# Fitting a minibinder to a glyoxalase superfamily protein

The site on this glyoxalase superfamily protein from Pseudomonas veronii posed a problem of mixed chemistry. One helix presented a phenylalanine and an alanine alongside two arginines, while the neighboring loops and strands offered aliphatic side chains and backbone groups available for hydrogen bonding. A binder had to cover the nonpolar surface without leaving polar groups buried and unpaired.

Target sequence: MTTIETLKSQAKRLRTHLSANNIPLSHSQTLEAVAVMHGHRDWNTVSAMSKVAALQQEREPLMVYVTPDTSADELRGDVENLLRRAPMVIRFRLDTRITFEQARFARSVATEVEHVGVKVEFDSPL

Starting sequence of the 63-residue minibinder: REYYYRKAGLDKKDAAEFERLVDALFKDASEENMKAFEAFADRVEKKGGNKNYLFTDYAMGIS

The predicted pose of the binder on its target:
């Protein structure tokens, strides 16, 4: 569980120590050394992996769909189940064929989610 | 946003009316405000727009 911020902190401490002992490395050189110590090819690999991991962690199964077949009870139940996971964000996907009544359900539930401090995001309906 | 307004077929005047109606619904979801929004959506559809995109835009709360 070594995050990119942990690696940056290690590089900073390493550079400070080496400088104090008259072994000056640039910031870039120190980052590369820390990357290799952790088994990565280079710092660019660490940075790319960190961006991919960040994108993946927030997206996994925190989405709720609203379709013409979705009842209000189903929507509330789905959202309540997601809220039990203590999420930072819940994503809604709205079918472009929903009725005005269904749009009202979705808006109401989204407002309830926001009121408990969870961010609501909407995917583009395609 | 502009993407959703274009898909619904709104001109500039109708886009301003849509924003006013959505603001009113967010402040007070009364029967009168709901009927006004539905009537507006019907007018857009008669002009060749797609009223379902108005419903999704409203649900998203885009301002």
């Amino acid at each position: 569980m070594t995050t990119i911020e942990t690696l940056k902190s290690q590089a900073k401490r390493l550079r400070t120590h080496l400088s104090a002992n008259n072994i000056p490395l640039s910031h870039s050189q120190t980052l590369e050394a820390v990357a290799v110590m952790h088994g990565h090819r280079d710092w660019n690999t660490v940075s790319a992996m960190s961006k991919v991991a960040a994108l993946q962690q927030e997206r996994e199964p925190l989405m709720v769909y609203v379709t013409p077949d979705t009842s209000a009870d189903e929507l509330r139940g789905d959202v309540e189940n997601l809220l039990r996971r203590a999420p930072m964000v819940i994503r809604f996907r709205l079918d472009t064929r929903i009725t005005f009544e269904q749009a009202r359900f979705a808006r109401s539930v989204a407002t309830e989610v926001e009121h408990v401090g969870v961010k609501v995001e909407f995917d583009s309906p395609l | 946003r502009e993407y959703y307004y274009r898909k619904a077929g709104l001109d500039k005047k109708d886009a301003a009316e849509f924003e006013r109606l959505v603001d009113a619904l967010f402040k007070d979801a009364s029967e009168e405000n709901m009927k006004a929004f539905e009537a507006f959506a019907d007018r857009v559809e008669k002009k060749g727009g797609n009223k379902n995109y108005l419903f999704t835009d409203y649900a998203m709360g885009i301002s």

Nothing here was measured experimentally; all structures and effects on binding are computational predictions.

In the starting model, the binder's fourth helix ran across the site, with Asn52, Phe55, Thr56, Tyr58 and Ala59 among its contacting residues. Its second and third helices also met the target helix, around Phe100, Arg104 and Arg107, and its first helix reached the target's C-terminal tail. Each step edited the best design so far and was compared with it.

## The fourth helix and its neighbors

Step 1 combined Tyr3Gln, Tyr4Met, Phe26Tyr and Tyr58Leu. There was reason to expect binding neither stronger nor weaker, and the edits were not kept. The binder's Tyr3 had grazed the target's Leu126 and Tyr4 had rested on Pro125, but neither replacement held a contact. Tyr26 met the target's Arg107 as the phenylalanine had. Tyr58 had spanned the target's Phe100, Ala103, Arg104 and Arg107, whereas leucine reached only Phe100, and the binder's Asn52 lost its hydrogen bond to the target's Ile98 backbone. These losses did not explain the level result, which may have concealed offsetting effects.

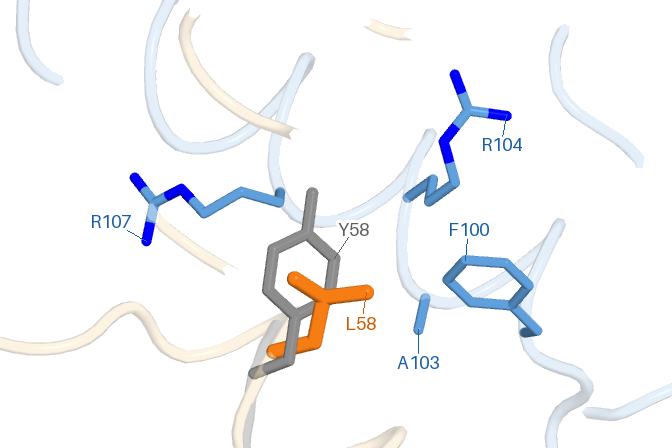
Tyr58Leu beside the target's Phe100, Ala103, Arg104 and Arg107, with the old side chain in gray, the new one in orange and target residues in blue. Here and below, any dashes link polar atoms that lie close in one sampled model; the text follows the consensus of the predictions, so the two can differ.

Step 2 made Lys7Leu, Phe55Val, Thr56Asn and Ala59Asp. Following these edits, the binder was predicted to bind more weakly, and they were dropped. The variant could not be placed reliably on the target. Previously, the binder's Lys7 had brushed the target's tail, Phe55 had covered Thr99 and Phe100, Thr56 had met Leu94 and Ile98, and Ala59 had sat against Ala103. Shrinking a ring while adding polar groups against nonpolar surface was a plausible cause, though no single edit could be blamed.

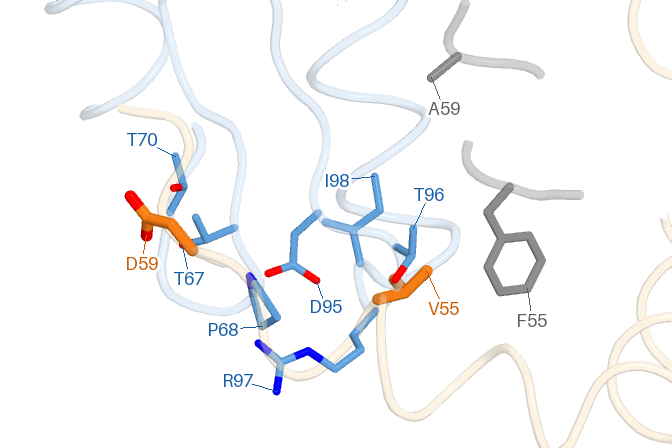
Phe55Val and Ala59Asp laid onto the earlier design's pose, with the target's Thr67, Pro68, Thr70 and Asp95 through Ile98.

Step 3 tested Phe55Leu alone. The modelled complex was less tight than that of the best design so far, and the edit was set aside. With leucine replacing the ring that had lain on the target's Thr99 and Phe100, no dependable binding arrangement emerged. Since leucine is also hydrophobic, the position seemed to need the reach or flat face of an aromatic ring.

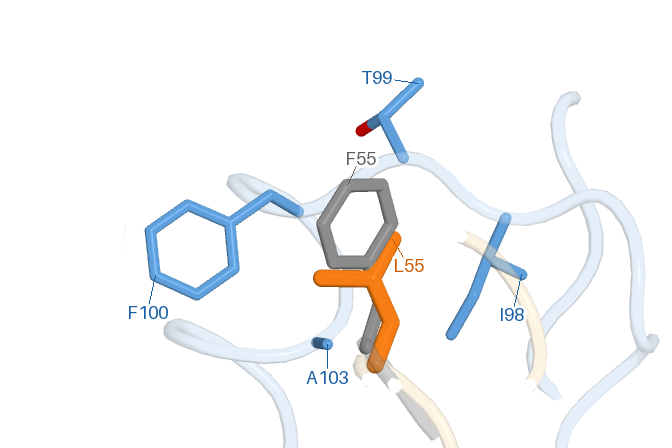
Phe55Leu near the target's Ile98, Thr99, Phe100 and Ala103.

Step 4 introduced Ala59Asn. With this edit, binding was expected to weaken, so alanine stayed. Its methyl group had rested on the target's Ala103 while its backbone hydrogen-bonded to Arg107; the variant's position on the target was uncertain. Such a close approach probably left little room for a larger side chain, particularly an amide needing partners of its own.

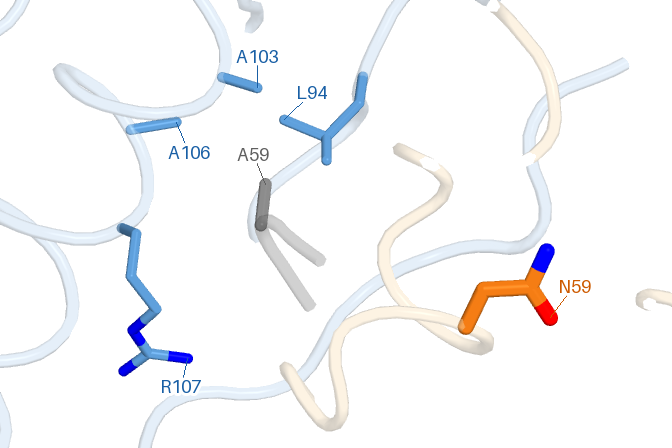
Ala59Asn superimposed on the earlier design's pose, with the target's Leu94, Ala103, Ala106 and Arg107.

## Around the target's Phe100

Step 5 made Tyr58Phe. The predictions gave reason to expect stronger binding, and the edit was carried forward. The ring kept its contacts with the target's Phe100, Ala103 and Arg104, although the one with Arg107 was absent from this model. The gain therefore came without any new partner. One possibility was that the hydroxyl had been costly to bury, and phenylalanine supplied much the same packing without that cost.

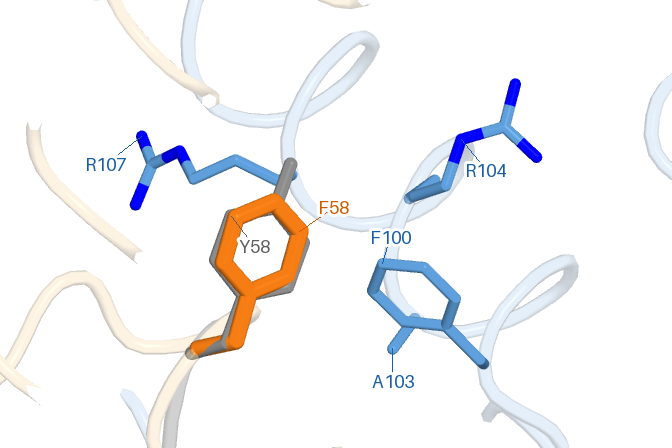
Tyr58Phe with the target's Phe100, Ala103, Arg104 and Arg107.

Step 6 made Phe37Tyr, in the binder's third helix. After this edit, predicted binding was much weaker, and phenylalanine was retained. Phe37 had lain against the target's Phe100, but the tyrosine variant had no well-defined place on the target. The only addition was a hydroxyl, which suggested that the ring's tip sat somewhere too tight or too nonpolar for it, either at the interface or within the binder.

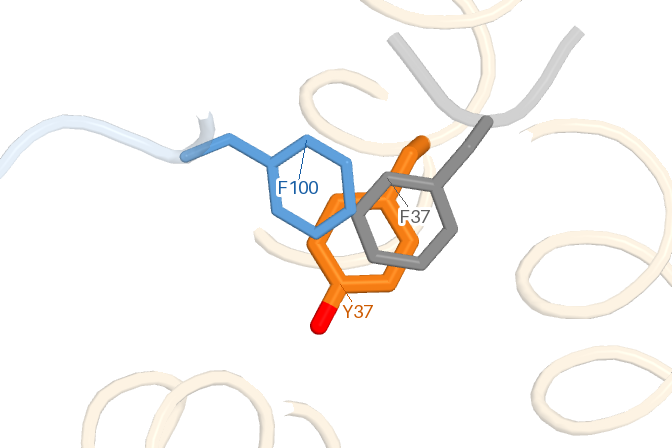
Phe37Tyr next to the target's Phe100.

Step 7 paired Met34Ile with Asn50Val. The variant's complex was computed to be much tighter than that of the best design so far, and both edits were adopted. The binder's Ile34 touched the target's Phe100 and Arg104, as methionine had, while position 50, in a binder loop, had no lasting target contact before or after. A less flexible side chain at 34 might have packed more economically, or valine might have steadied the loop. The contacts did not account for the gain, and neither edit was tested alone.

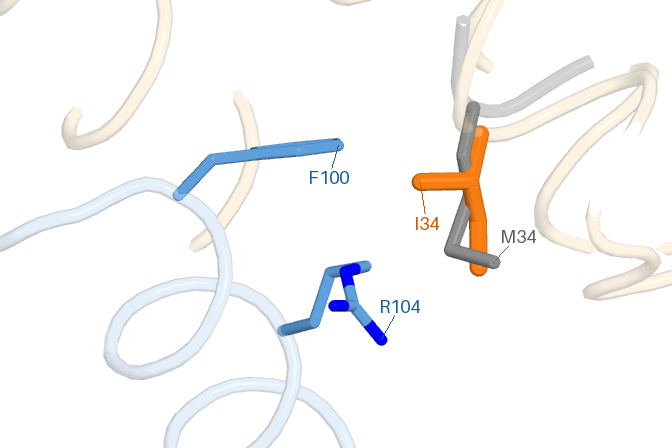
Met34Ile with the target's Phe100 and Arg104.

Step 8 combined Phe37Tyr, Asn52Tyr, Phe55Leu and Phe58Tyr. With these introduced, binding was predicted to weaken sharply, and none was kept. No reliable complex was obtained. In the best design so far, the binder's three phenylalanines all met the target's Phe100, Phe58 again reached Arg107, and Asn52 hydrogen-bonded to the backbone of both Thr96 and Ile98. The variant disturbed all of these positions, repeating two unfavorable edits and reversing a favorable one, so it said little about Asn52Tyr itself.

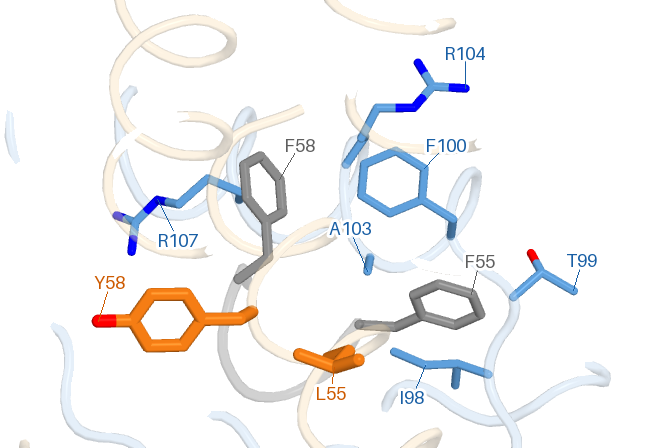
Phe58Tyr and Phe55Leu laid onto the earlier design's pose, with the target's Ile98, Thr99, Phe100, Ala103, Arg104 and Arg107.

Step 9 tried Phe37Glu. There was reason to expect far weaker binding, and the edit was discarded. The ring that had met the target's Phe100 gave way to a carboxylate, and the model no longer settled on a convincing complex. Together with the tyrosine result, this suggested that position 37 needed a wholly nonpolar side chain.

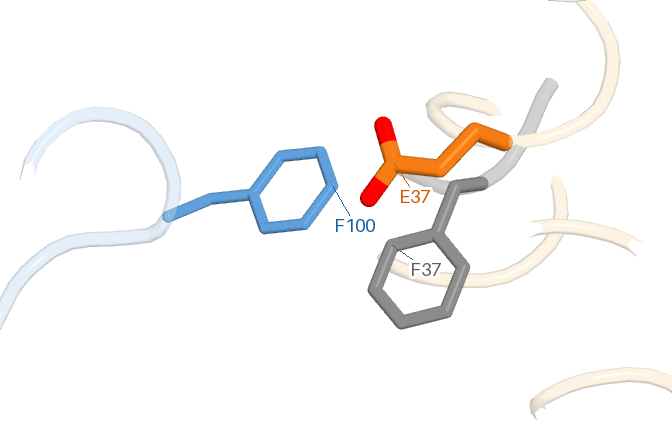
Phe37Glu placed on the earlier design's pose beside the target's Phe100.

Step 10 combined Lys7Phe, Asn52Trp, Phe55Thr and Thr56Arg. Following these edits, the binder was predicted to bind much more weakly, and they were not retained. Its placement became uncertain. Lys7 had only skimmed the target's Pro125, but the other edits removed the amide bonded to the target's backbone, took the ring off Thr99 and Phe100, and put a long, charged side chain where threonine had met Leu94 and Ile98. Any of these could have contributed.

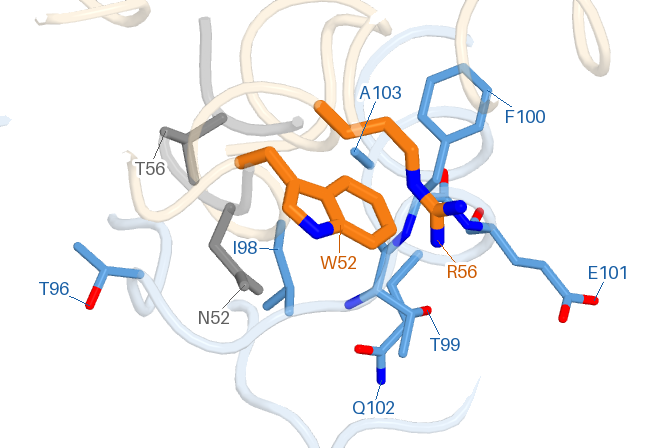
Thr56Arg and Asn52Trp overlaid on the earlier design's pose, with the target's Thr96 and Ile98 through Ala103.

Step 11 returned to Phe55Leu alone, now in the design carrying Ile34, Val50 and Phe58. The predicted complex was far less tight than that of the best design so far, and the edit was again dropped. Once more, losing the ring on the target's Thr99 and Phe100 left no trustworthy arrangement. The gains made elsewhere had apparently not made that ring dispensable.

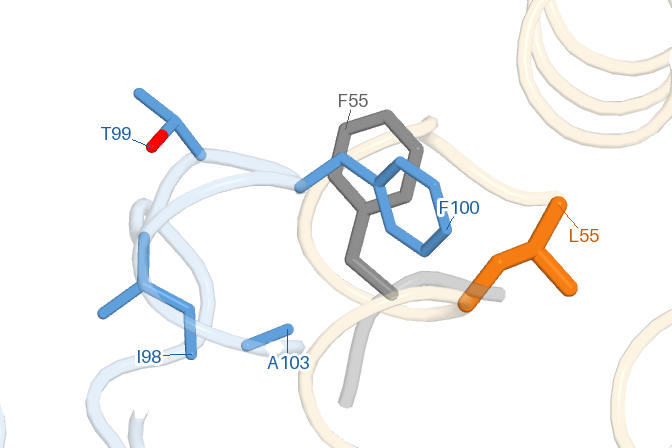
Phe55Leu laid onto the earlier design's pose, with the target's Ile98, Thr99, Phe100 and Ala103.

## The target's tail and Arg107

Step 12 made Lys7Arg, in the binder's first helix. With this edit, binding was expected to stay about the same, and lysine remained. Lysine had made only glancing contact with the target's Pro125, and arginine made none that persisted. Exchanging one long, positive side chain for another at the rim probably altered little.

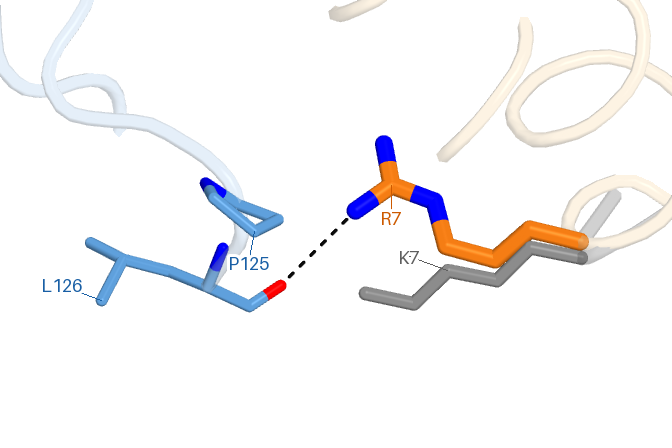
Lys7Arg near the target's Pro125 and Leu126.

Step 13 made Tyr4Trp on the same helix. The prediction pointed to weaker binding, so the edit was left out. By this stage the binder's Tyr4 only brushed the target's Pro125, and the larger indole found no stable contact. So small a loss did not readily explain the result; tryptophan may have fitted less well within the binder itself.

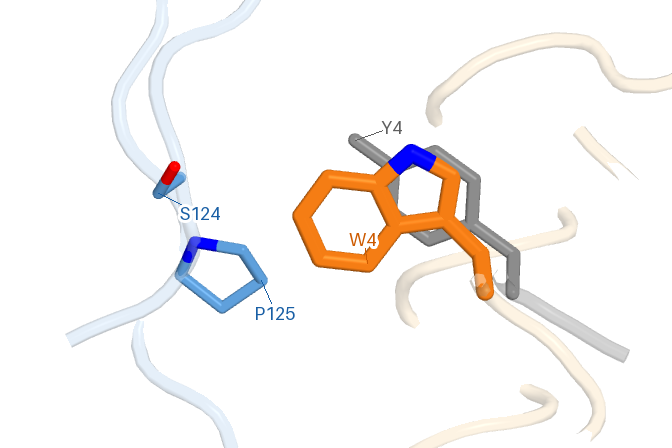
Tyr4Trp near the target's Ser124 and Pro125.

Step 14 tested Phe26Tyr alone, in the binder's second helix. Following this edit, the binder was predicted to bind more strongly, and it became the best design so far. Both rings rested on the target's Arg107. Tyrosine's more polar ring may have suited this charged neighbor, although no new hydrogen bond was seen. The same edit had been part of the neutral combination in step 1, where the other edits or the earlier background could have masked its benefit.

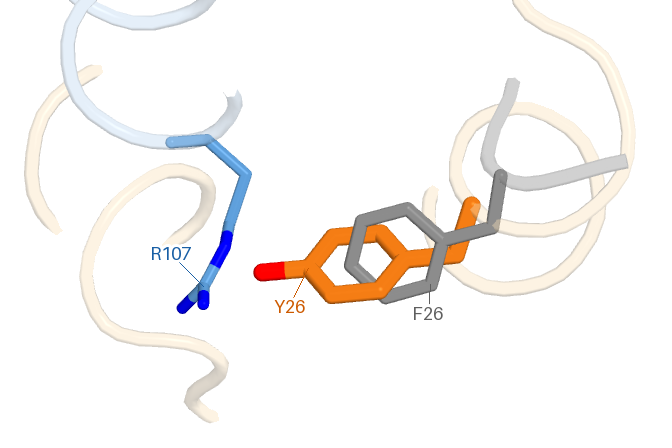
Phe26Tyr beside the target's Arg107.

## The target loop and adjoining helix

Step 15 made Asn52Ala. The modelled complex was much less tight than that of the best design so far, and asparagine was kept. Its hydrogen bonds to the backbone of the target's Thr96 and Ile98 could not be made by a methyl side chain, and the variant lacked a reliable position. Because hydrogen bonds are directional, these probably helped to align the fourth helix. Added bulk, a possible problem with tyrosine or tryptophan here, was an unlikely explanation for alanine.

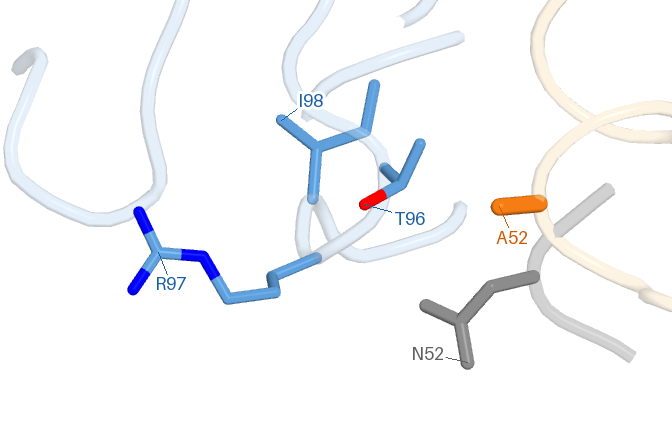
Asn52Ala with the target's Thr96, Arg97 and Ile98.

Step 16 paired Phe55Tyr with Thr56Ile. With both introduced, binding was expected to weaken, and the pair was not adopted at this step. The binder's Tyr55 preserved the ring contacts with the target's Thr99 and Phe100. Ile56 kept the target's Leu94 and Ile98 but exchanged Pro125, which threonine had also reached, for Thr96. Meanwhile, the binder's Tyr53 lost its own contact with Thr96. The larger isoleucine may have shifted the local packing, but the two edits could not be separated.

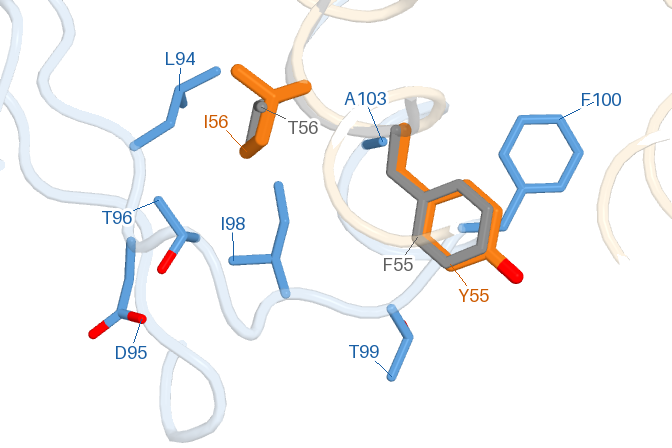
Thr56Ile and Phe55Tyr with the target's Leu94, Asp95, Thr96, Ile98, Thr99, Phe100 and Ala103.

Step 17 combined Arg1Ser, Phe55Tyr, Thr56Ile and Asp57Tyr. There was reason to expect stronger binding, and all four were carried forward. The binder's Tyr55 and Ile56 made the same contacts as in step 16, and position 1 stayed clear of the target. Asp57 had lacked a steady partner, whereas Tyr57 lay against the target's Leu126. The binder's Tyr53 joined it there, and Leu25 gained contact with the target's Phe100. Adding Arg1Ser and Asp57Tyr together had thus reversed the previous outcome. Covering Leu126 with two rings was the more evident explanation, though Asp57Tyr was never isolated.

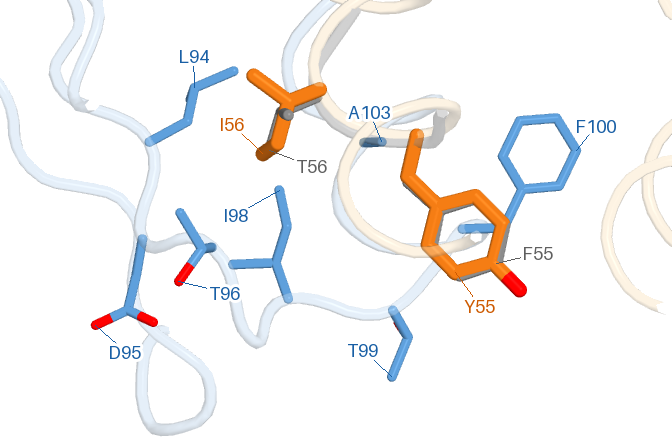
Thr56Ile and Phe55Tyr in the step 17 variant, with the target's Leu94 through Thr96, Ile98 through Phe100, and Ala103.

Step 18 made Phe58Trp. After this edit, predicted binding was far weaker, and phenylalanine stayed. Tryptophan still touched the target's Phe100, Arg104 and Arg107 but no longer Ala103. The losses spread: the binder's Leu25 left Phe100, Tyr26 left Arg107, and Asn52 lost its hydrogen bond to the Thr96 backbone. The indole was probably too large to settle over the small alanine and so displaced its neighbors.

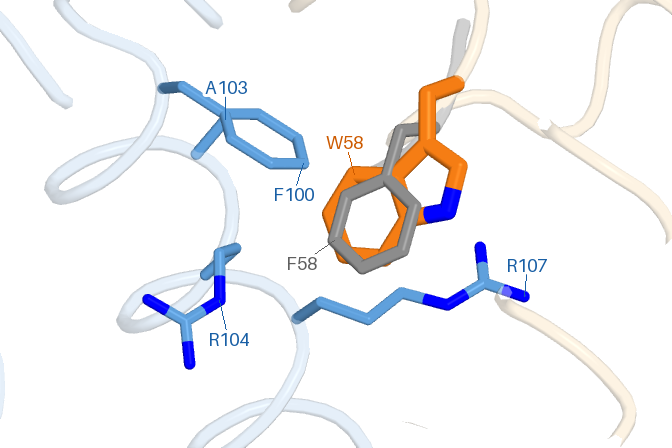
Phe58Trp with the target's Phe100, Ala103, Arg104 and Arg107.

Step 19 made Tyr55Gln. The computed complex was much less tight than that of the best design so far, and the edit was rejected. Glutamine kept the contact with the target's Phe100 but gave up Thr99. The binder's Leu25 also came away from Phe100, Phe58 from Ala103, and Asn52 from its hydrogen bond with Ile98. As with leucine, this suggested that a ring at 55 supported the seating of the surrounding interface.

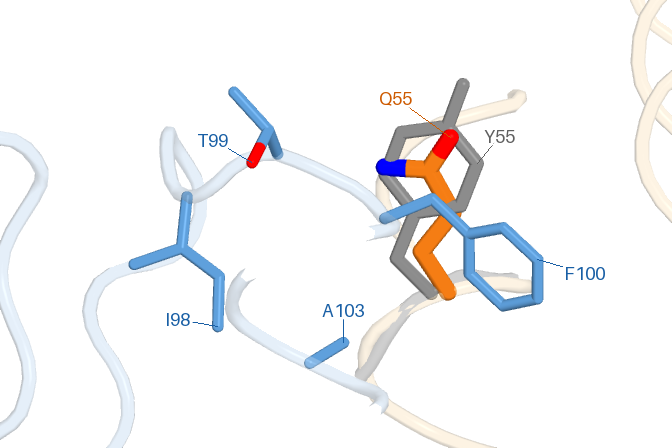
Tyr55Gln with the target's Ile98, Thr99, Phe100 and Ala103.

## What the target asked of a binder

The best design overall came from step 17 and carried Arg1Ser, Phe26Tyr, Met34Ile, Asn50Val, Phe55Tyr, Thr56Ile, Asp57Tyr and Tyr58Phe. It was predicted to bind far better than the starting design, with a confidently modelled interface.

Final sequence: SEYYYRKAGLDKKDAAEFERLVDALYKDASEENIKAFEAFADRVEKKGGVKNYLYIYFAMGIS

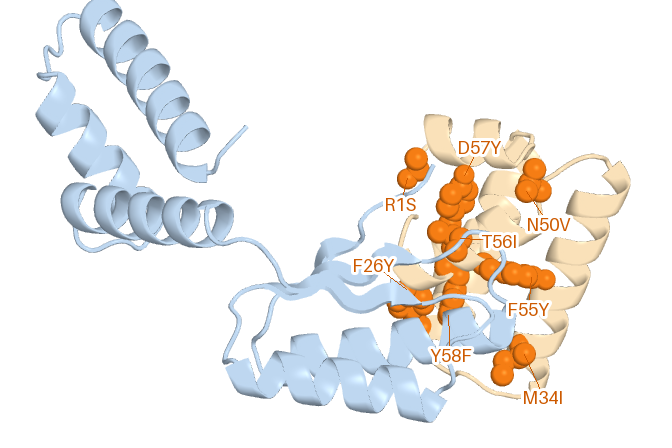
The whole final complex, with the target in pale blue, the binder in pale orange and side chains that differ from the start as orange spheres.

The predictions favored enclosing the target's Phe100, which the binder did with Leu25, Ile34, Phe37, Glu38, Tyr55 and Phe58. Phenylalanine was preferred at 37 and 58, and position 55 called for an aromatic ring, whether phenylalanine or tyrosine. Beside this cluster, the models favored Asn52 for hydrogen bonds to the target's loop backbone, a small Ala59 against the target's Ala103, and Tyr26 against its Arg107.

Other features had support only in combination: Ile34 with Val50, and Ile56 on the target's Leu94, Thr96 and Ile98 with Tyr57 on its Leu126. The binder's Met60 touched the target's Phe122 but was never varied, and edits to the first helix showed no benefit of their own.

The predictions argued against a hydroxyl or carboxylate at binder position 37, tyrosine or especially tryptophan at 58, loss of the ring at 55, removal of the amide at 52, a larger polar side chain at 59, and tryptophan at 4. Overall, they favored closely fitted rings around the target's Phe100, with polar groups placed where they could meet its backbone or a charged neighbor.